# Substitutions at the interface of an antibody Fv with a DUF1858 protein

The starting design is an antibody Fv that sits across helices and a loop of a bacterial DUF1858 domain-containing protein. All structures and binding outcomes here are computed, not measured.

Target: MQHITASTKINEILKEYPELTDYLMELGLCRADAGPDSILSWELSRAAADKGLDITSLLTELNSKI

Starting design: VH: QVQLVQSGAEVKKPGSSVKVSCKASGGSISGYNNHWVRQAPGQGLEWMGIIMLEYDLTYYNQRFKGRVTITADESTSTAYMELSSLRSEDTAVYYCARVDDEYYGSTFLAVWGQGTLVTVSS VL: DIVMTQTPLSLSVTPGQPASISCRSSQSLVLSNGTNLLHWYLQKPGQSPQLLIYEASNRLSGVPDRFSGSGSGTDFTLKISRVEAEDVGVYYCMQSTRILRTFGQGTKLEIK

Backbone model:
């Protein structure tokens, strides 16, 4: 069963579920840049924590949209 | 220091397509993001889209609604932007831009191409 | 989309006098580490835009020290302590907190 998890990286979500790009952008969970400090290389849990979002609620919503 | 050299000016008819090239000279495009920005005569800057080569991802400003395609050829260090279904309001200078090698990983546009004038007229 | 609003849209300055340009964003541009992803560009007549200030307050190498940037969150300012003839052009702010970059409308600086 393919699901988005707390350890899924942002770039992997964007590649597999491009329909979520605008939603993630609205939440501030993605910035386009390169290299190891890019949010695109972060796990979803880290990106959510950076924005003060509850990871459990976020996972429920993201997985409902795919 | 990388330089971005764009293809020359073009005159196009409404309904056609244009493909503008942007060659990185003195550096590589591998692992770098390439942005496209346009400017209509007398108007401000409008961000069109990005190709993120590290992740093989593209993202487009929804304003262009599927008319923009951004690609890259790493073997020639060249990025491309194609705009289809051209209208007279697409008359603009089209710029490519990216970070400089010194600022790898940064989010701002440090290096700009010289611009390509695309004129759409009947 | 994050809306970037510049004021004024045009200003005319006597040489040697200061100039100040404001940029306001519809959403915060500050990261948790304190970095503001707000950048200033100058487009001189007939030229491509050129980066002046990155991350709110850092001058790009080669930019004269009469240019300074300040602000945080949603309210940012570019100042020129003594305007010179070569400073003529259109100034733009840009945010990069989202994949979708957005620019301010531009501020045209003229010498009177």
């Amino acid at each position: 069963m393919q699901h988005i998890t707390a350890s899924t990286k942002i770039n992997e979500i964007l590649k597999e579920y491009p329909e979520l790009t605008d939603y993630l952008m609205e939440l501030g969970l993605c910035r386009a840049d390169a290299g190891p400090d890019s949010i695109l290389s972060w796990e979803l849990s880290r990106a959510a924590a950076d924005k003060g979002l509850d990871i459990t609620s976020l996972l429920t919503e993201l997985n409902s949209k795919i | 220091q990388v330089q971005l050299v764009q293809s020359g000016a073009e005159v196009k008819k409404p309904g056609s397509s244009v493909k503008v090239s942007c060659k990185a000279s003195g550096g590589s495009i591998s692992g770098y993001n390439n942005h496209w920005v346009r400017q209509a005569p007398g108007q401000g800057l409008e961000w069109m889209g990005i190709i993120m080569l590290e992740y093989d991802l593209t993202y487009y400003n929804q304003r262009f609604k599927g008319r923009v395609t951004i690609t890259a050829d790493e073997s020639t260090s060249t990025a491309y932007m194609e705009l289809s279904s051209l209208r007279s309001e697409d008359t603009a200078v089209y710029y490519c831009a990216r970070v400089d090698d010194e600022y790898y990983g940064s989010t701002f546009l440090a290096v700009w191409g010289q611009g390509t004038l695309v004129t759409v007229s009947s | 989309d994050i809306v970037m609003t510049q004021t004024p849209l045009s200003l005319s300055v006597t040489p040697g006098q200061p100039a100040s340009i404001s940029c306001r964003s519809s959403q915060s541009l500050v990261l948790s580490n304190g970095t503001n992803l707000l950048h200033w560009y100058l487009q001189k007549p007939g030229q491509s835009p050129q980066l002046l200030i990155y991350e709110a307050s850092n001058r790009l190498s080669g930019v004269p020290d009469r240019f300074s940037g300040s602000g945080s969150g949603t309210d940012f300012t570019l100042k020129i302590s003594r305007v010179e003839a070569e400073d003529v052009g259109v100034y733009y702010c840009m945010q990069s907190t989202r994949i979708l970059r957005t620019f301010g409308q531009g501020t045209k600086l003229e010498i009177k």

Numbering is sequential along each chain. Binder residues carry the prefix VH or VL, and unprefixed residues belong to the target.

CDR-H2 meets the helical surface, with VH Y55 against N11 and L40, VH L57 against L14 and K15, and VH Y59 against T21 and M25. The target loop from C30 to G35 is held by CDR-H2, CDR-H3, CDR-L1 and CDR-L3. Each variant is made from, and compared with, the working design, meaning the best design so far.

## CDR-L3 and CDR-H2 against the helices

Following VL I99N, predicted binding to the target is reduced. The isoleucine lies against M25, C30, R31 and A32, spanning helix and loop. With asparagine, the Fv cannot be placed reliably, which suggests that a polar amide is a poor replacement for this hydrophobic contact.

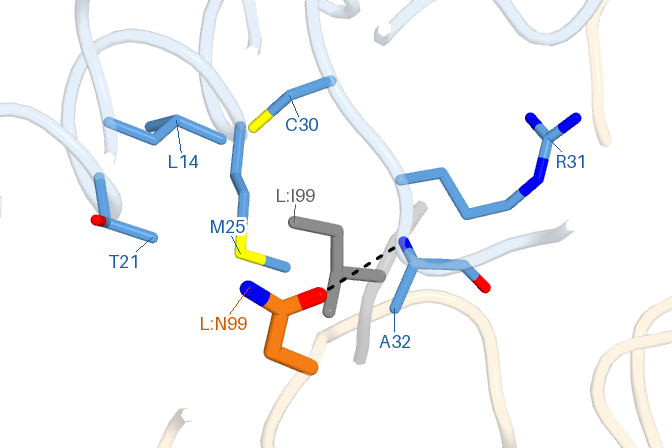
VL I99N is shown with the old side chain in gray, the new one in orange, and target residues including M25, C30, R31 and A32 in blue. These views use one predicted model apiece and draw its polar contacts as dashes; the discussion ignores those that don't recur across predictions.

Carrying VH L57F, the binder is expected to attach less firmly. Leucine rests on target L14 and K15, whereas the phenylalanine variant has no well-defined binding mode. Both side chains are hydrophobic, so the size or flat shape of the ring is the likelier problem.

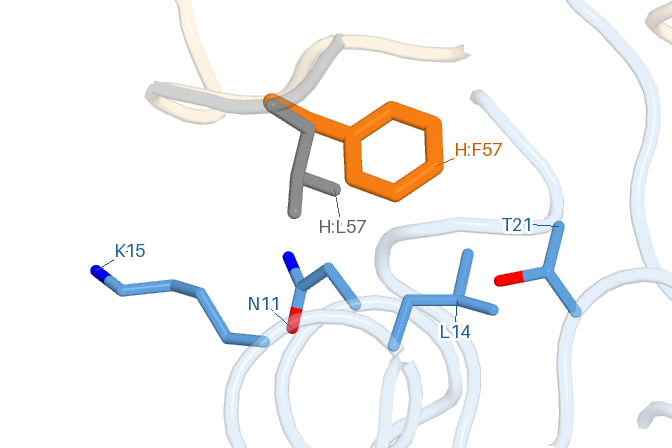
VH L57F is shown with target N11, L14, K15 and T21.

In the modelled complex, the VH D56F + VL L37P variant binds less favorably than the working design. The original residues only graze K15 and R31, respectively, and the variant's placement is uncertain. Losing an acid near a lysine or constraining CDR-L1 with proline could each be responsible.

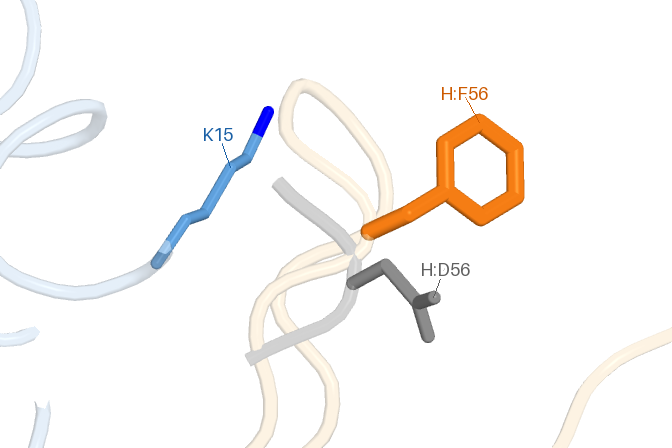
VH D56F is shown with target K15.

## CDR-H3 and the target loop

For VH G105L, the likely result is worse binding. Glycine sits lightly against D33 and A34, and no dependable pose emerges with leucine. There may be little room for a side chain where the two loops meet, or CDR-H3 may need the flexibility of glycine.

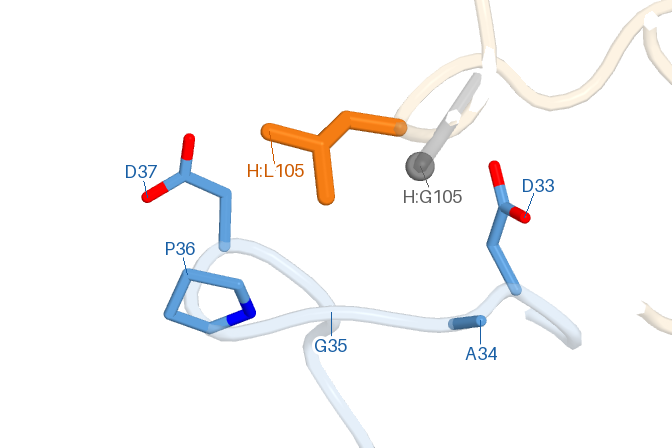
VH G105L is laid onto the earlier design's pose, with target residues D33 to D37.

Following VH Y104P + VH S106G, computed binding is reduced. The tyrosine covers A34 and G35, while the serine brushes D33. The variant lacks a convincing pose. Together the substitutions remove an aromatic surface and change backbone freedom, and their effects cannot be separated.

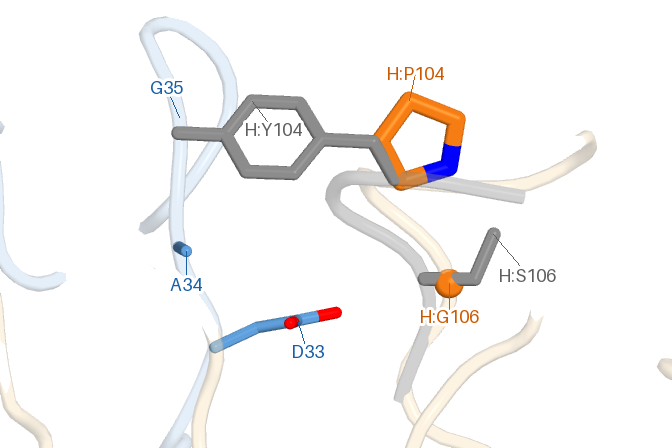
VH Y104P + VH S106G is laid onto the earlier design's pose, with target D33, A34 and G35.

With VH Y104M alone, the binder is predicted to attach less firmly. The ring that lies over A34 and G35 is gone, and the complex becomes poorly defined. These small target residues leave the backbone accessible, and a flat ring may cover it better than flexible methionine.

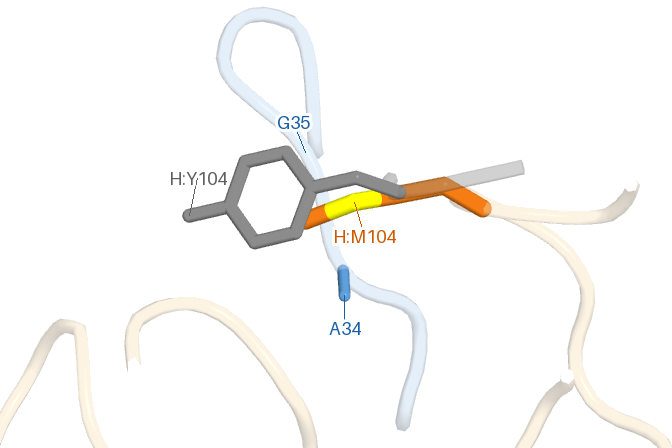
VH Y104M is shown with target A34 and G35.

## The helical surface and the adjoining loop

In the modelled complex, the VH L57I + VL T97I variant binds far more favorably, and it becomes the working design. VH I57 keeps the contacts with L14 and K15 and also reaches N11. VL I97, like the threonine before it, only skims C30 and R31. Elsewhere, VH Y59 settles against D22, and VH G105 gains a backbone-to-backbone hydrogen bond with A34. The contacts suggest that a β-branched side chain at VH 57 fits the helix better, but neither substitution is tested alone.

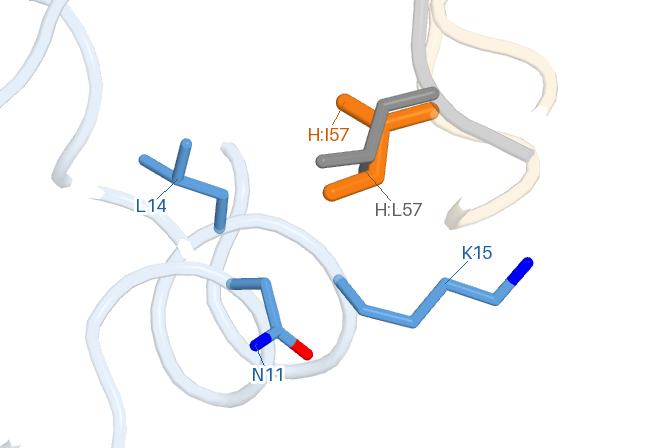
VH L57I is shown with target N11, L14 and K15.

For VH Y59P + VL S96N, much worse binding is likely. The tyrosine lies against T21, D22 and M25 and hydrogen-bonds to D22, while the serine has only marginal contact with R31. The variant cannot be positioned with confidence. Proline removes the ring and may distort the strand, although the asparagine could also contribute.

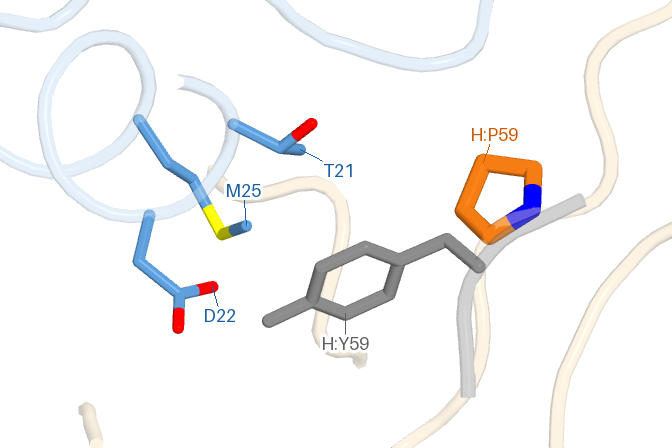
VH Y59P is laid onto the earlier design's pose, with target T21, D22 and M25.

Following VL R98Q, predicted binding is enhanced, and the substitution is carried forward. Arginine rests against M25, whereas glutamine touches it only lightly in this model, so the contacts do not explain the gain. One possibility is that less positive charge on CDR-L3 suits a surface that includes target R31.

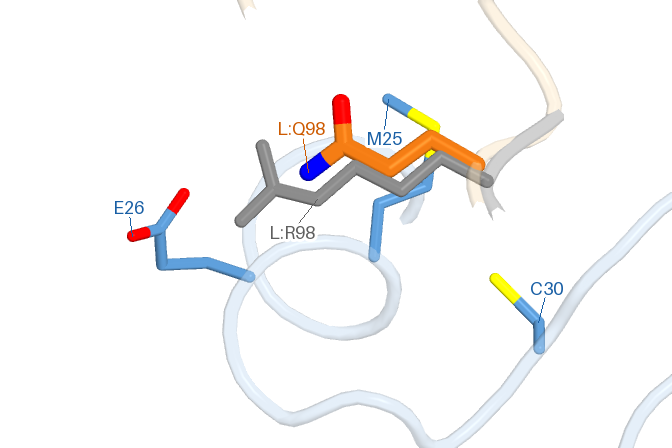
VL R98Q is shown with target M25, E26 and C30.

Carrying VH Y104R + VL S96H, the binder is expected to attach far less firmly. The tyrosine has only light contact with A34 in the working design, and arginine finds no lasting partner. Histidine skims R31, A32 and D33, where serine has no consistent contact, and VL Q98 gains a hydrogen bond to the M25 backbone. These small changes do not account for so large a loss, which may reflect added charge or crowding near the target loop.

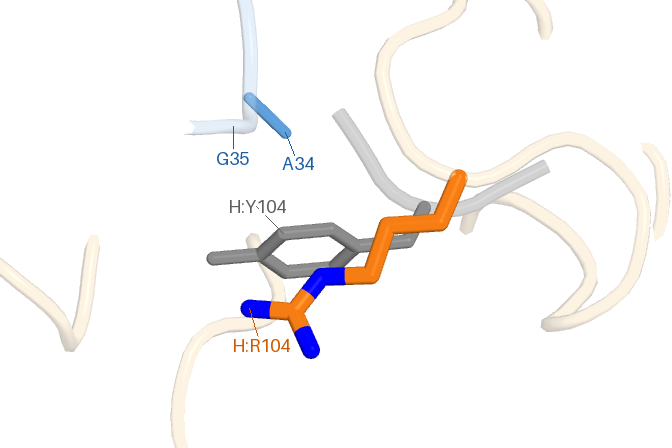
VH Y104R is shown with target A34 and G35.

In the computed complex, the VH Y59D variant binds far less favorably than the working design. Tyrosine covers T21 and M25 and hydrogen-bonds to D22, while aspartate yields no reliable pose. The substitution removes the ring and puts a negative charge near D22, so lost packing and repulsion are both plausible.

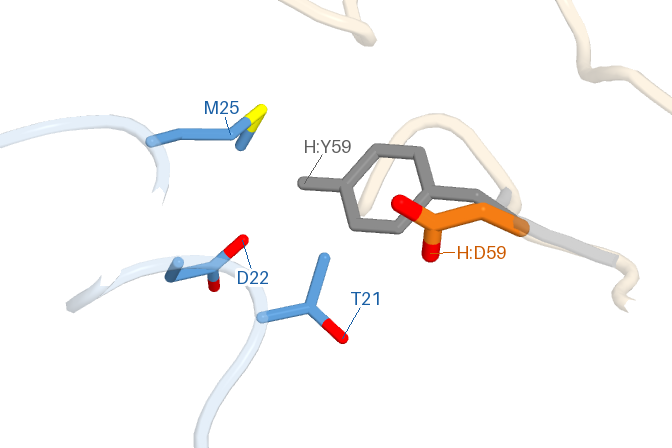
VH Y59D is laid onto the earlier design's pose, with target T21, D22 and M25.

For VL R101K, binding is likely about unchanged, and the working design keeps arginine. Arginine hydrogen-bonds to the A32 backbone. Lysine instead forms a salt bridge with D33, and VL L37 comes to rest against A32. The new contacts appear to be worth about as much as the one they replace.

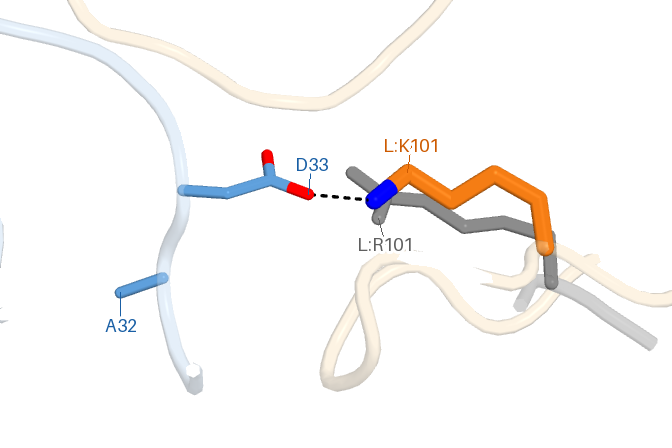
VL R101K is shown with target A32 and D33.

Following VH I57R, predicted binding is sharply reduced. Isoleucine fits against N11, L14 and K15, but the arginine variant has no settled placement. A long, positively charged side chain probably suits neither the hydrophobic L14 nor the like-charged K15.

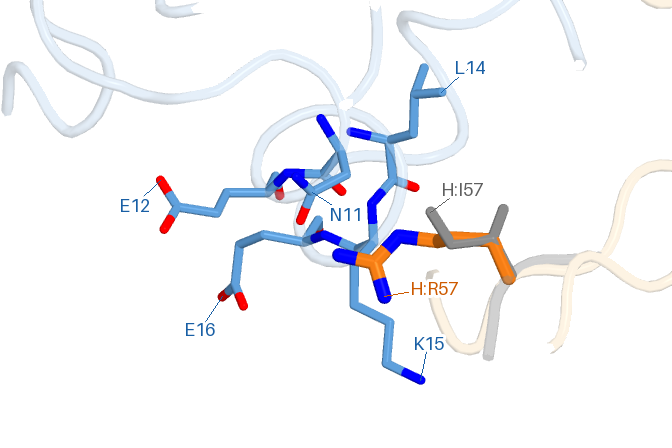
VH I57R is laid onto the earlier design's pose, with target residues including N11, L14 and K15.

With VH Y59W + VH Y104W, the binder is predicted to attach far less firmly. VH Y59 engages T21, D22 and M25, and VH Y104 grazes A34. With tryptophan at both positions, the binding mode is unresolved. Aromatic character alone seems insufficient, and the larger ring may be too bulky at either site.

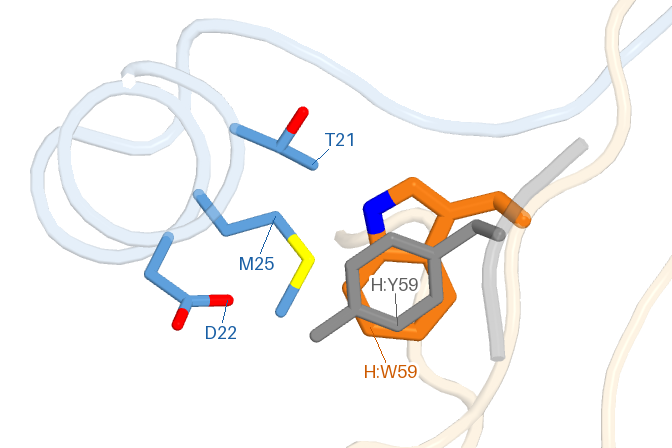
VH Y59W is shown with target T21, D22 and M25.

## The VL loops and the surface around target M25

In the modelled complex, the VL L31V + VL I99L variant binds less favorably than the working design. The shorter VL V31 loses most of leucine's contact with R31. VL L99 keeps M25 and A32 but exchanges C30 for R31, and VH I50 gains contact with A32. Since both positions stay hydrophobic, the loss probably reflects reach or shape at one or both.

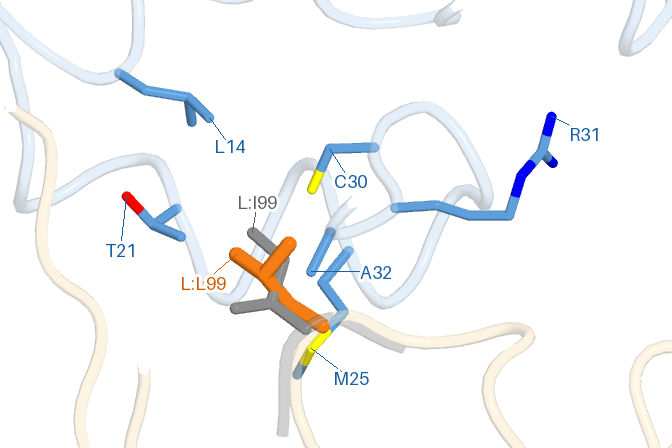
VL I99L is shown with target residues including M25, C30, R31 and A32.

For VL R101Q, the likely result is better binding, and the substitution joins the working design. Arginine's hydrogen bond to the A32 backbone gives way to a glancing contact with the same residue, which does not explain the gain. Because lysine performs much like arginine, the benefit may come from removing a long, charged side chain that is costly to bury.

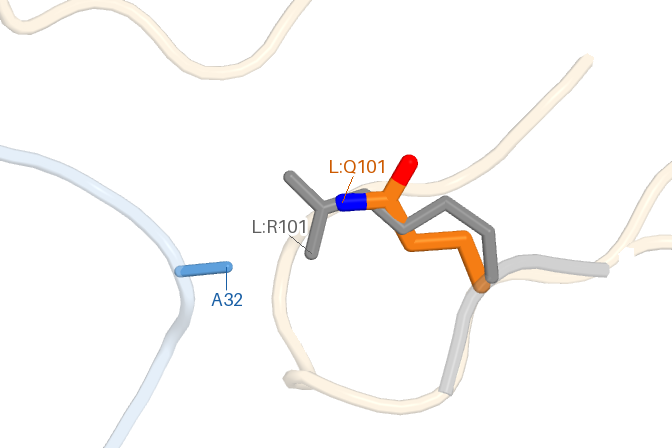
VL R101Q is shown with target A32.

Following VH Y59H, predicted binding is essentially unaltered, and tyrosine is retained. Histidine still lies against T21 but loses the M25 contact and the hydrogen bond to D22. Set beside the other variants at this position, this suggests that a modestly sized ring against T21 matters more than the hydrogen bond.

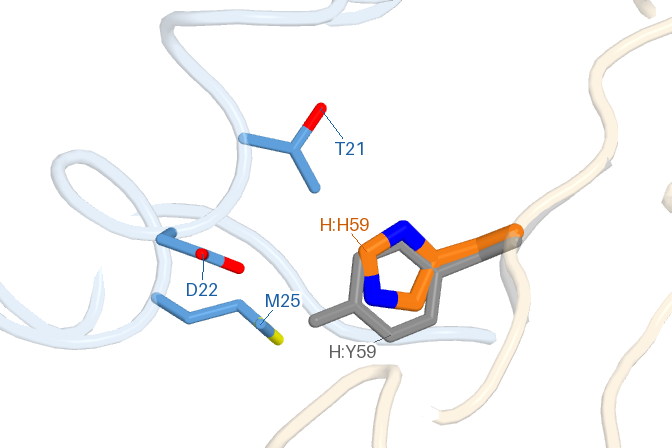
VH Y59H is shown with target T21, D22 and M25.

Carrying VL Q27H, the binder is expected to attach about as firmly, and the substitution is not adopted. Glutamine only just reaches E26, and histidine makes no persistent contact. This position on the rim appears to contribute little with either residue.

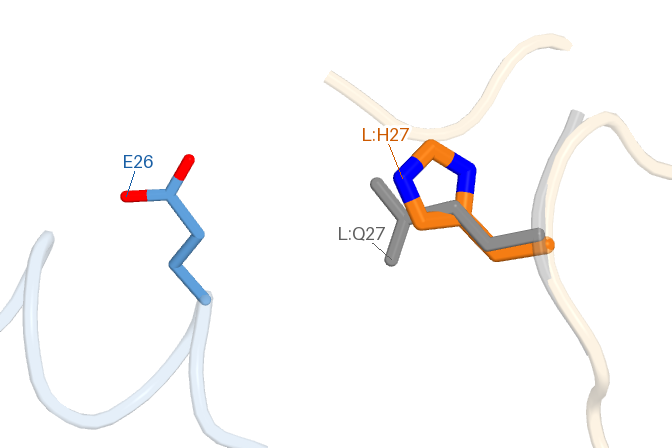
VL Q27H is shown with target E26.

## The interface as a whole

The best design overall carries VH L57I + VL T97I + VL R98Q + VL R101Q. It is predicted to bind far better than the starting design, and its interface is modelled with confidence.

Final design: VH: QVQLVQSGAEVKKPGSSVKVSCKASGGSISGYNNHWVRQAPGQGLEWMGIIMLEYDITYYNQRFKGRVTITADESTSTAYMELSSLRSEDTAVYYCARVDDEYYGSTFLAVWGQGTLVTVSS VL: DIVMTQTPLSLSVTPGQPASISCRSSQSLVLSNGTNLLHWYLQKPGQSPQLLIYEASNRLSGVPDRFSGSGSGTDFTLKISRVEAEDVGVYYCMQSIQILQTFGQGTKLEIK

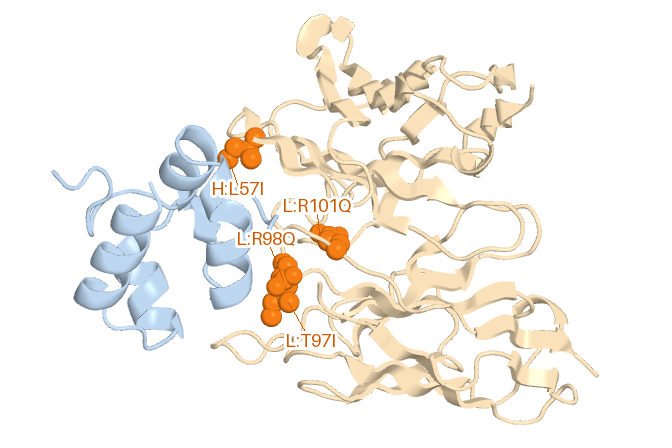
The final complex is shown with the target in pale blue, the binder in pale orange, and side chains that differ from the start as orange spheres.

On the target helices, the predictions favor a compact aliphatic residue at VH 57 against N11, L14 and K15, with isoleucine, introduced together with VL I97, faring best. At VH 59 they favor tyrosine or histidine against T21. Nearby, VH Y55 covers N11 and L40, and VH D56 forms a salt bridge with K15 in the final model.

Along the target loop, they favor isoleucine at VL 99 between M25 and C30 to A32, tyrosine at VH 104 over A34 and G35, and glycine at VH 105. VL L31 rests on R31, while VH N33 and VH E54, both untested, hydrogen-bond to the loop backbone. Neutral glutamine is preferred to arginine at VL 98 and VL 101, and in the final model VL Q98 lies against M25 and hydrogen-bonds to its backbone.

The predictions disfavor phenylalanine or arginine at VH 57, aspartate at VH 59, methionine at VH 104, leucine at VH 105 and asparagine at VL 99. Prolines and tryptophans in the contacting loops also fare poorly, though they appear only in paired substitutions. Overall, the models favor closely fitting, mostly uncharged side chains over added bulk or charge.